Mutating a nanobody against a Motilibacter BON domain-containing protein

The target is a BON domain-containing protein from Motilibacter, or possibly one domain of it: MSNWLTTARGNLVNLEQCVSIYVEQVPSDGAWGLRAEVVAGPANTVLGLGRFADEASARLALDAVRKRVAGLTSAHLDLRDEPSNW

The binder is a nanobody that starts as: QVQLVESGGGLVQAGGSLRLSCAASGAIGRIRYMTWFRQAPGKEREFVAAVKLSSGGTTYLPSVKGRFTISRDNAKNTVYLQMSSLKPEDTAVYYCGGINTDNPDDEDEIDYWGQGTQVTVSS

Computed backbone of the complex, before any changes:
């Protein structure tokens, strides 16, 4: 498996296909989403990777993704293992 | 700021039809899907239907497929839910949702909610 991430909902996302990965606040309830735009055919897909109670937790998750993409860590990144994901 | 306003709910006899509308206004350019969810008394809110605004592609809860049709009018920024062959178990508050991701059946990913409109199906 090359550079895959397990999302908070248990889906697999290929990080090599991501155009951007970012955090943003969800307007409906004020939680913080970790989201990715992924190349998928003629138009990109936007996926929710994880959901966090506060900005700091979301940014820690984004930093973990950054380290994995940069090759600074080698372990599989599994967002289901983070109680702070919600 | 985004606002979603549902309309078209009401009381209808079993076997009847209703058309729900959801008008979107404000900074709506990032919305990728419009969805309908419903919540019956004592139940969790459940996904009903979604339409992708760019393509018109649709997805339905299996129990409503063939009876309900979601459609869009991008010129009016409005989404419709045509409900036919209504049953008492379709009684619920119906909520319009807007989502900035491609996870339209995930209640936790909905970015914007409407106020809800009551649908009551009598026997």
């Amino acid at each position: 498996m090359s550079n895959w991430l397990t999302t908070a909902r248990g889906n697999l996302v290929n990080l090599e296909q991501c155009v951007s990965i970012y955090v943003e606040q969800v307007p409906s309830d004020g939680a913080w989403g970790l989201r990715a735009e992924v190349v998928a055919g003629p138009a990109n897909t936007v996926l929710g990777l994880g959901r966090f109670a506060d900005e700091a937790s979301a940014r820690l998750a984004l930093d973990a993704v950054r380290k994995r993409v940069a090759g600074l860590t080698s372990a599989h990144l599994d967002l289901r293992d983070e109680p702070s994901n919600w | 700021q985004v606002q979603l306003v549902e309309s078209g709910g009401g009381l209808v006899q079993a076997g009847g039809s209703l058309r729900l509308s959801c008008a979107a206004s404000g900074a709506i350019g990032r919305i990728r899907y419009m969805t309908w969810f419903r919540q019956a008394p004592g139940k969790e809110r459940e996904f009903v239907a979604a339409v992708k605004l760019s393509s018109g592609g649709t997805t339905y809860l299996p129990s409503v497929k063939g009876r309900f049709t979601i459609s869009r009018d991008n010129a009016k920024n409005t989404v419709y839910l045509q409900m036919s062959s209504l049953k008492p178990e379709d009684t619920a508050v119906y909520y319009c949702g807007g989502i900035n991701t491609d996870n339209p059946d995930d209640e936790d990913e909905i970015d914007y909610w409407g106020q809800g409109t009551q649908v009551t199906v009598s026997s």

The site is mostly beta strand, taking in target Tyr22, Glu24 to Val26, Gly33 to Arg35 and Asn44 to Arg51, with Arg9, Pro27 and Ser28 contributed by loops. The nanobody meets it mainly through CDR3, between Thr101 and Tyr112, while CDR1 adds Arg30, paired with target Glu24, and Arg32. Numbering is sequential along each chain and follows no antibody scheme.

All structures and mutational effects here are computed predictions, not measurements. Each mutant is made from, and compared with, the best design so far, called the baseline.

Changing Asn103 to Asp in CDR3 is predicted to be helpful. Both side chains hydrogen bond to the backbone of target Gly48, but the carboxylate also forms a salt bridge with target Arg9. Adding that charge with almost no change in shape probably explains the gain, and Asp103 joins the baseline.

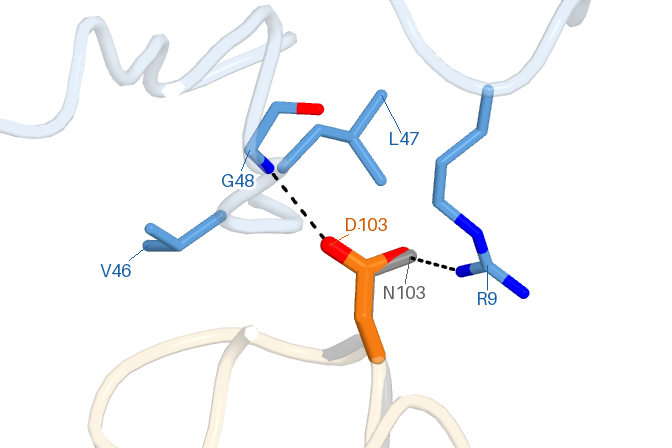
Binder Asn103 to Asp, with the old side chain in gray, the new one in orange, and target Arg9, Val46, Leu47 and Gly48 in blue. The close-ups each come from a single predicted structure, whose polar contacts are dashed; a bond that most other predictions lack is treated as absent in the text.

With Asp111 to Asn, further along CDR3, predicted binding is greatly reduced. The aspartate lies against target Pro27, makes a main-chain hydrogen bond with Ser28 and forms a salt bridge with Arg35. The mutant cannot be placed reliably on the target. Since the amide is nearly the same size, the missing charge is a likely cause.

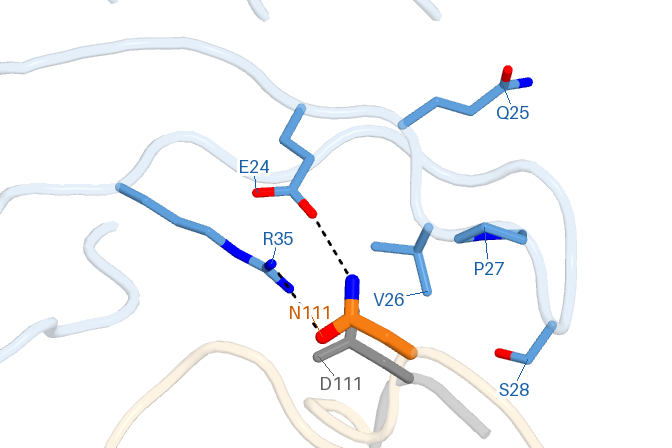
Binder Asp111 to Asn, near target Pro27, Ser28 and Arg35.

In CDR1, Arg32 to Leu is predicted to be harmless. The arginine hydrogen bonds to the backbone of target Asn44 and rests on Val46, whereas leucine only grazes Thr45 and Val46. Binder Asp102 and Asp103 also give up some contacts with that strand, so the contacts do not explain why the outcome holds level. The baseline keeps Arg32.

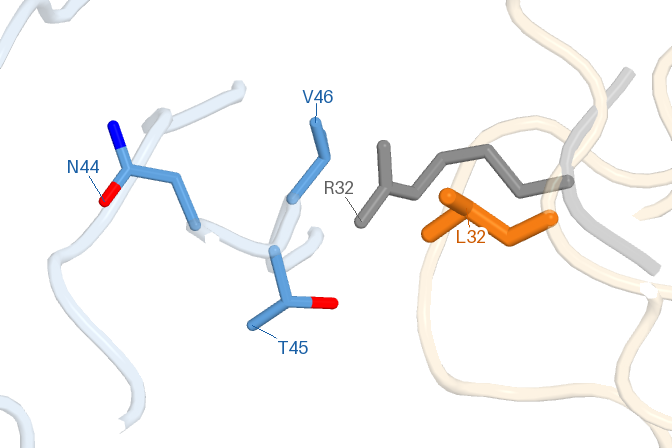
Binder Arg32 to Leu, beside target Asn44, Thr45 and Val46.

Mutating Asp103 to Tyr reduces predicted binding. The carboxylate that links target Arg9 and Gly48 gives way to a large neutral ring, and the binding mode becomes uncertain. Lost charge, added bulk or both could be responsible.

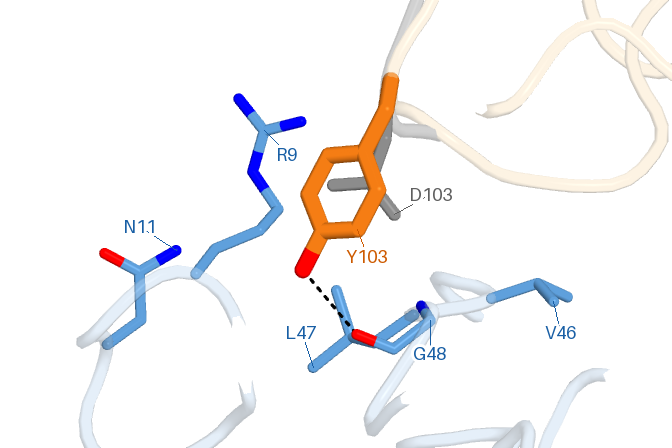
Binder Asp103 to Tyr, with target Arg9, Asn11 and Gly48.

Asp102 to Ile, in CDR3, is predicted to be very harmful. The aspartate sits against target Thr45 and hydrogen bonds to the Val46 backbone through both its main chain and its side chain. No dependable pose emerges for the mutant, but a branched, nonpolar side chain plausibly fits badly against this exposed backbone.

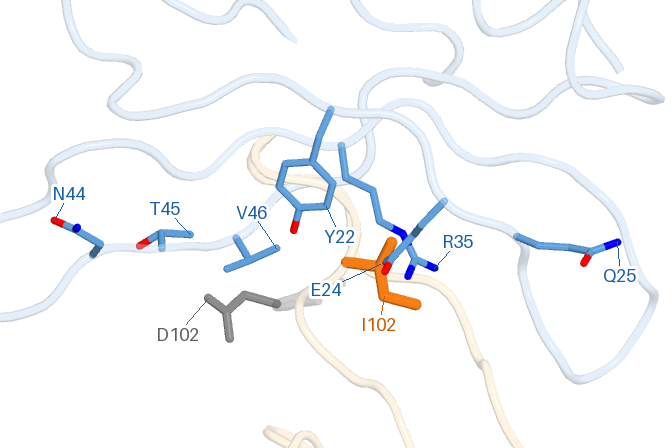
Binder Asp102 to Ile, laid onto the earlier design's pose, with target residues including Asn44, Thr45 and Val46.

Predicted binding falls sharply for Asp111 to Glu. The charge that pairs with target Arg35 is preserved, yet the complex is no longer well defined. Taken with the asparagine result, this suggests that reach matters as well as charge: with the main chain tied to target Ser28, an extra methylene may misplace the carboxylate.

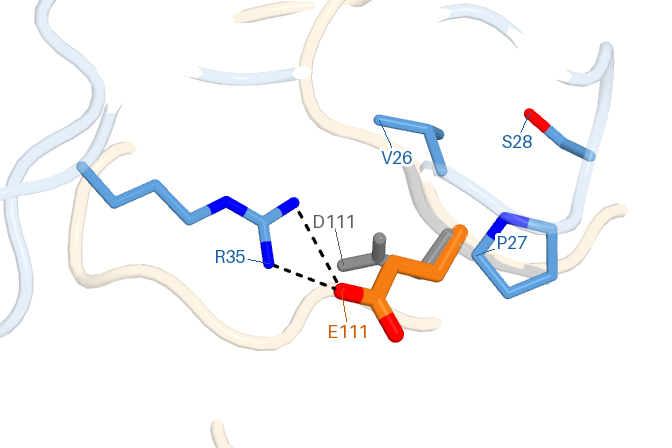
Binder Asp111 to Glu, with target Val26, Pro27, Ser28 and Arg35.

The CDR3 mutation Glu109 to Lys is predicted to be harmful. Glutamate forms a salt bridge with target Arg35, while lysine loses it and brings a positive charge close to target Arg9. Binder Asp103 also loses its bond to target Gly48, and binder Asp108 its packing against target Arg51. A cation seems poorly suited to this arginine-rich surface.

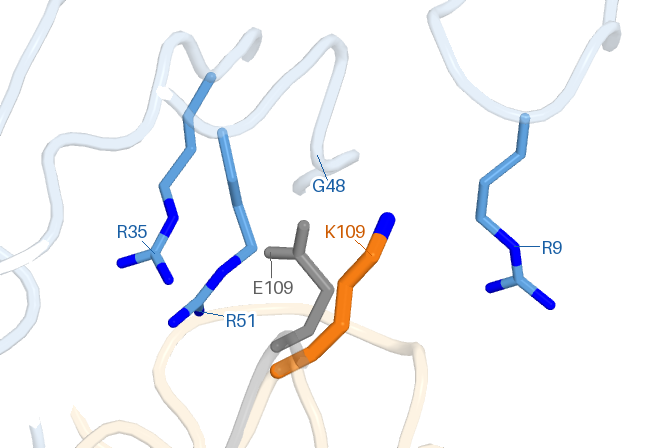
Binder Glu109 to Lys, among target Arg9, Arg35, Gly48 and Arg51.

Combining Arg32 to Glu, Asp102 to Gly and Asp108 to Glu greatly reduces predicted binding. In the baseline, the first two positions hold the target strand from Asn44 to Val46, and Asp108 lies against target Arg51, hydrogen bonding to it through the binder's main chain. The mutant has no trustworthy pose, and this result alone cannot apportion the blame.

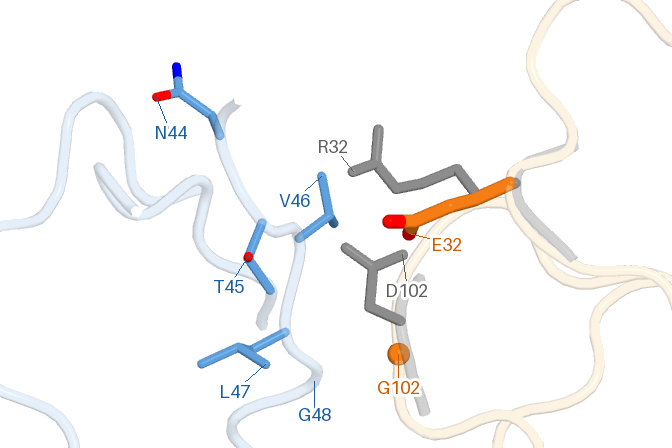
Binder Asp102 to Gly and Arg32 to Glu, laid onto the earlier design's pose, along target Asn44 through Gly48.

Together, Arg32 to Gln, Asp103 to Thr and Tyr112 to Gly are predicted to be very harmful. They replace the side chains that engage target Asn44, Arg9 and Gly48, and remove the ring that leans on target Pro27. The nanobody's placement becomes uncertain, and any of these changes could contribute.

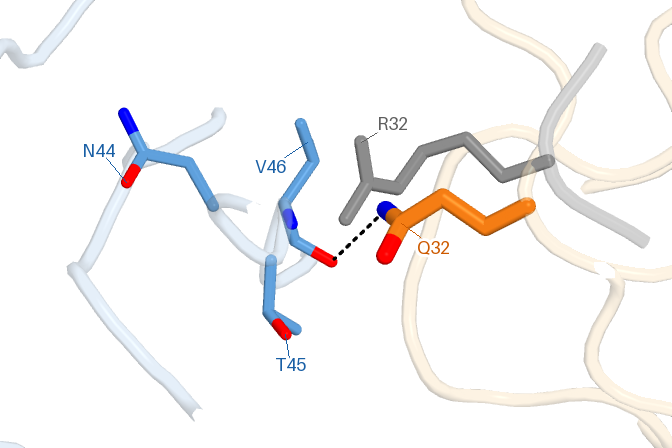
Binder Arg32 to Gln, next to target Asn44, Thr45 and Val46.

For Asp103 to Arg, Asp108 to Glu and Asp111 to Pro, predicted binding is again much reduced. There is no reliable complex to inspect. Arginine could be repelled by target Arg9, and proline offers neither a carboxylate for target Arg35 nor a backbone NH, but the individual effects cannot be separated.

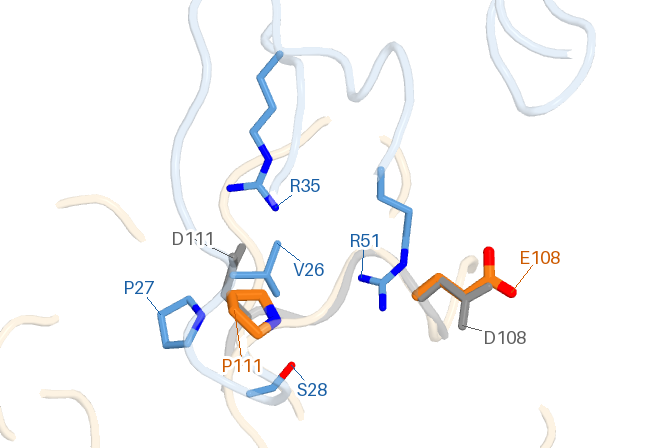
Binder Asp108 to Glu and Asp111 to Pro, laid onto the earlier design's pose, near target Ser28, Arg35 and Arg51.

Asp102 to His is predicted to be strongly harmful. The aspartate's contacts with target Thr45 and Val46 give way to an unresolved binding mode. Histidine can hydrogen bond but fares much as isoleucine does, so polarity alone seems insufficient, and the position may need aspartate's compact shape or its charge.

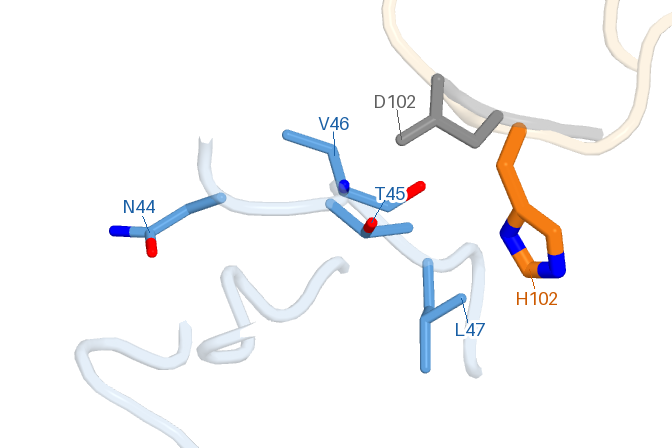
Binder Asp102 to His, alongside target Asn44 through Leu47.

On its own, Arg32 to Glu greatly reduces predicted binding. The side chain that reaches target Asn44 and Val46 is replaced, and no convincing pose remains. Leucine gives up the same hydrogen bond harmlessly, so the acid itself is the likelier problem, perhaps through repulsion from the binder's acidic CDR3. This mutation could suffice to explain the result for the earlier triple mutant that contains it.

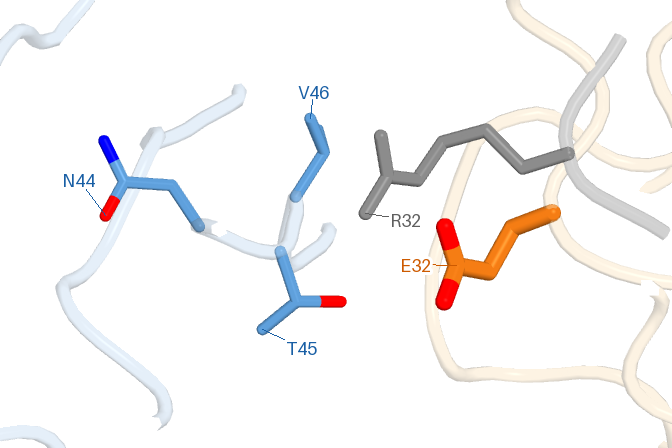
Binder Arg32 to Glu, with target Asn44, Thr45 and Val46.

With Ile99 to Ser, Asn100 to Arg and Glu109 to Trp, all in CDR3, predicted binding is greatly improved. Position 99 has no persistent target contact before or after. Asn100 only brushes target Arg35 and Val46, whereas Arg100 lies along target Glu24, forms a salt bridge with it and hydrogen bonds to the Gln25 backbone, although it also approaches the like charge of Arg35.

Trp109 trades the salt bridge with target Arg35 for broad packing across Val26, Gly33, Arg35, Gly48, Gly50 and Arg51. The target's glycines probably leave room for a flat indole to settle on the sheet, flanked by valine and the arginines. No single mutation can be credited, and all three enter the baseline.

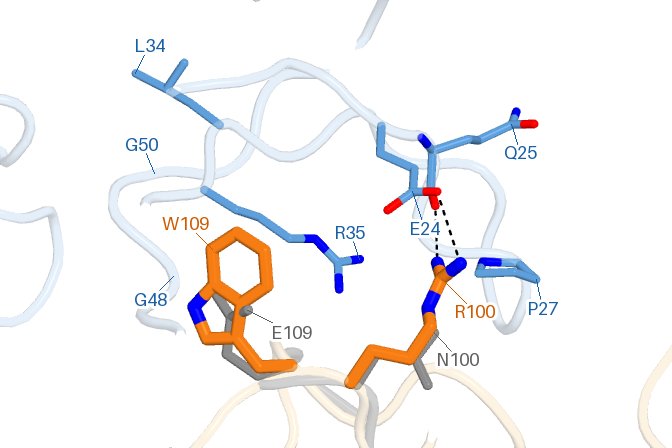
Binder Glu109 to Trp and Asn100 to Arg, with target residues including Glu24, Gln25, Arg35, Gly48 and Gly50.

On this baseline, Arg32 to Val is predicted to be harmful. The arginine's contacts with target Asn44 and Val46 disappear, and binder Asp102 loses its side-chain bond to the target's Val46 backbone. Leucine incurs similar losses harmlessly but still skims the strand, so the difference may lie in valine's shorter reach or in the changed baseline.

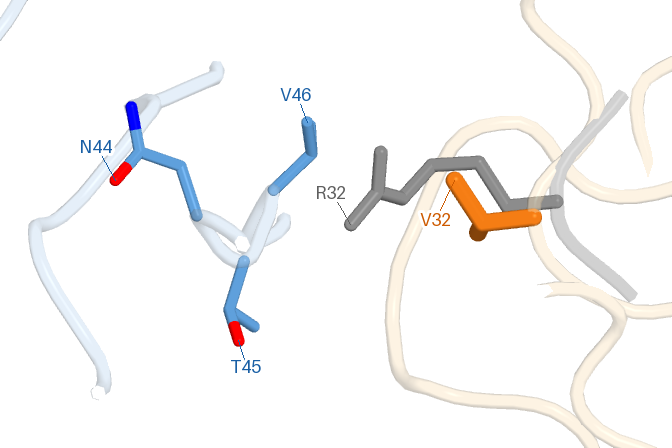
Binder Arg32 to Val, shown with target Asn44, Thr45 and Val46.

Changing Asp111 to Gly reduces predicted binding severely. Glycine has no side chain to lay against target Pro27 or pair with Arg35, and the pose becomes indeterminate. Even with Arg100 and Trp109 in the binder, the interface appears to depend on this aspartate.

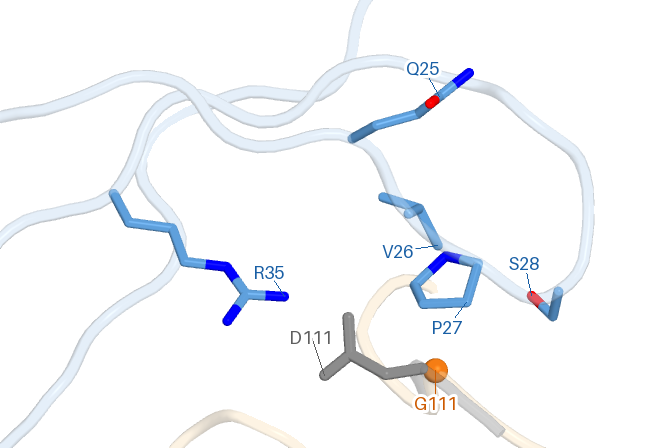
Binder Asp111 to Gly, near target Gln25 through Ser28 and Arg35.

Pro104 to Tyr, in the middle of CDR3, is predicted to be helpful. Neither residue makes lasting contact with the target, so direct contacts do not explain the gain. Binder Arg100 now also rests against target Pro27, which hints that replacing the conformationally restricted proline lets the loop settle differently. Tyr104 is carried forward.

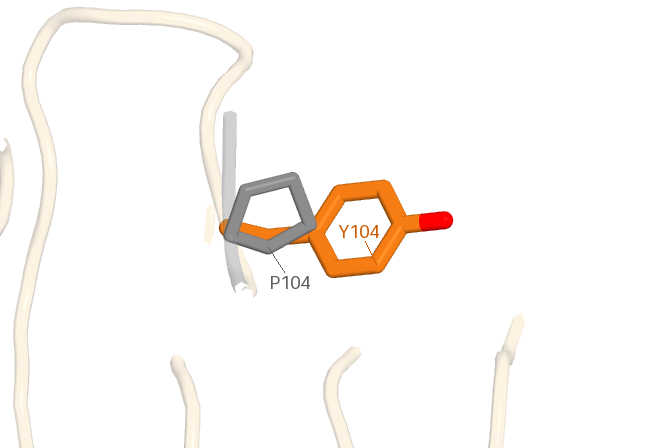
Binder Pro104 to Tyr, with no target residue close enough to be drawn.

Returning Asp103 to Asn leaves predicted binding essentially unchanged. Both residues hydrogen bond to the backbone of target Gly48, and in this baseline Asp103 no longer pairs with target Arg9, which may be why its charge now matters little. Elsewhere, binder Asp108 gains a salt bridge with that arginine, while binder Asp102 loses its side-chain bond to target Val46. The baseline keeps Asp103.

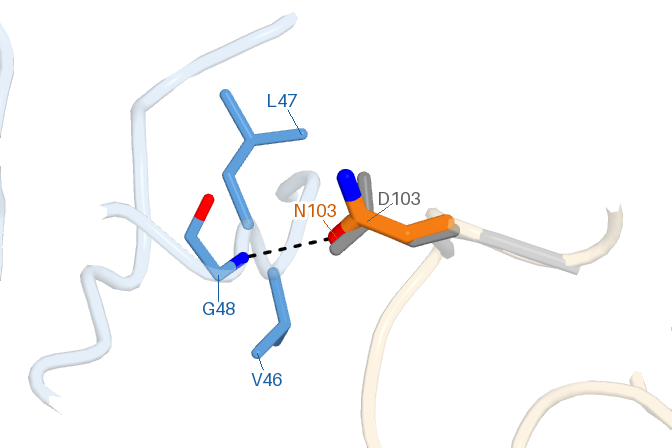
Binder Asp103 to Asn, beside target Val46, Leu47 and Gly48.

The best design overall carries Ile99 to Ser, Asn100 to Arg, Asn103 to Asp, Pro104 to Tyr and Glu109 to Trp. Its interface is modelled with confidence, and its predicted binding is greatly improved over the start. Its sequence is: QVQLVESGGGLVQAGGSLRLSCAASGAIGRIRYMTWFRQAPGKEREFVAAVKLSSGGTTYLPSVKGRFTISRDNAKNTVYLQMSSLKPEDTAVYYCGGSRTDDYDDEDWIDYWGQGTQVTVSS

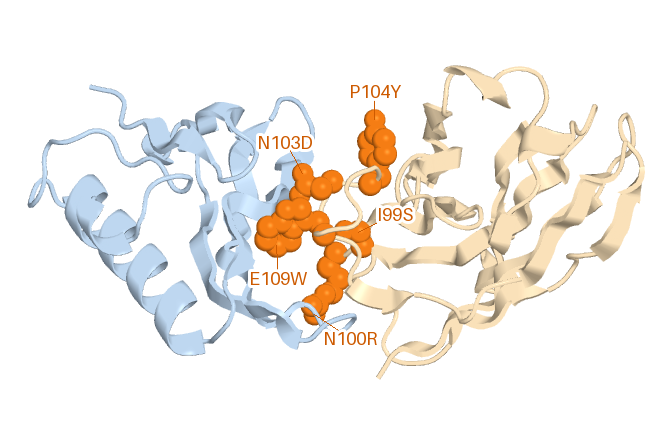
The whole final complex, with the target in pale blue, the binder in pale orange and the side chains that differ from the start as orange spheres.

Against this target, the predictions favor a CDR3 that hydrogen bonds to exposed backbone and is anchored by aspartates: Asp102 against target Thr45 and Val46, and Asp111 against target Pro27, Ser28 and Arg35. They also favor Ser99, Arg100 and Trp109 as a set, which places a cation at target Glu24 and a large aromatic ring over the glycine-rich patch. Binder position 103 suits a small polar residue that bonds to target Gly48, with aspartate ahead of asparagine in the setting where it reaches Arg9. Tyrosine is preferred to proline at 104, apparently for indirect reasons.

Around this core, binder Arg32 holds target Asn44 and Val46, though leucine is tolerated on an early baseline. Binder Arg30, Asp106, Asp108 and Tyr112 meet target Glu24, Arg9, Arg51 and Pro27 respectively, but none is tested alone. In the binder, the predictions argue against glutamate or valine at 32, tyrosine at 103, lysine at 109, and every replacement tried for Asp102 or Asp111, even one as conservative as asparagine or glutamate at 111.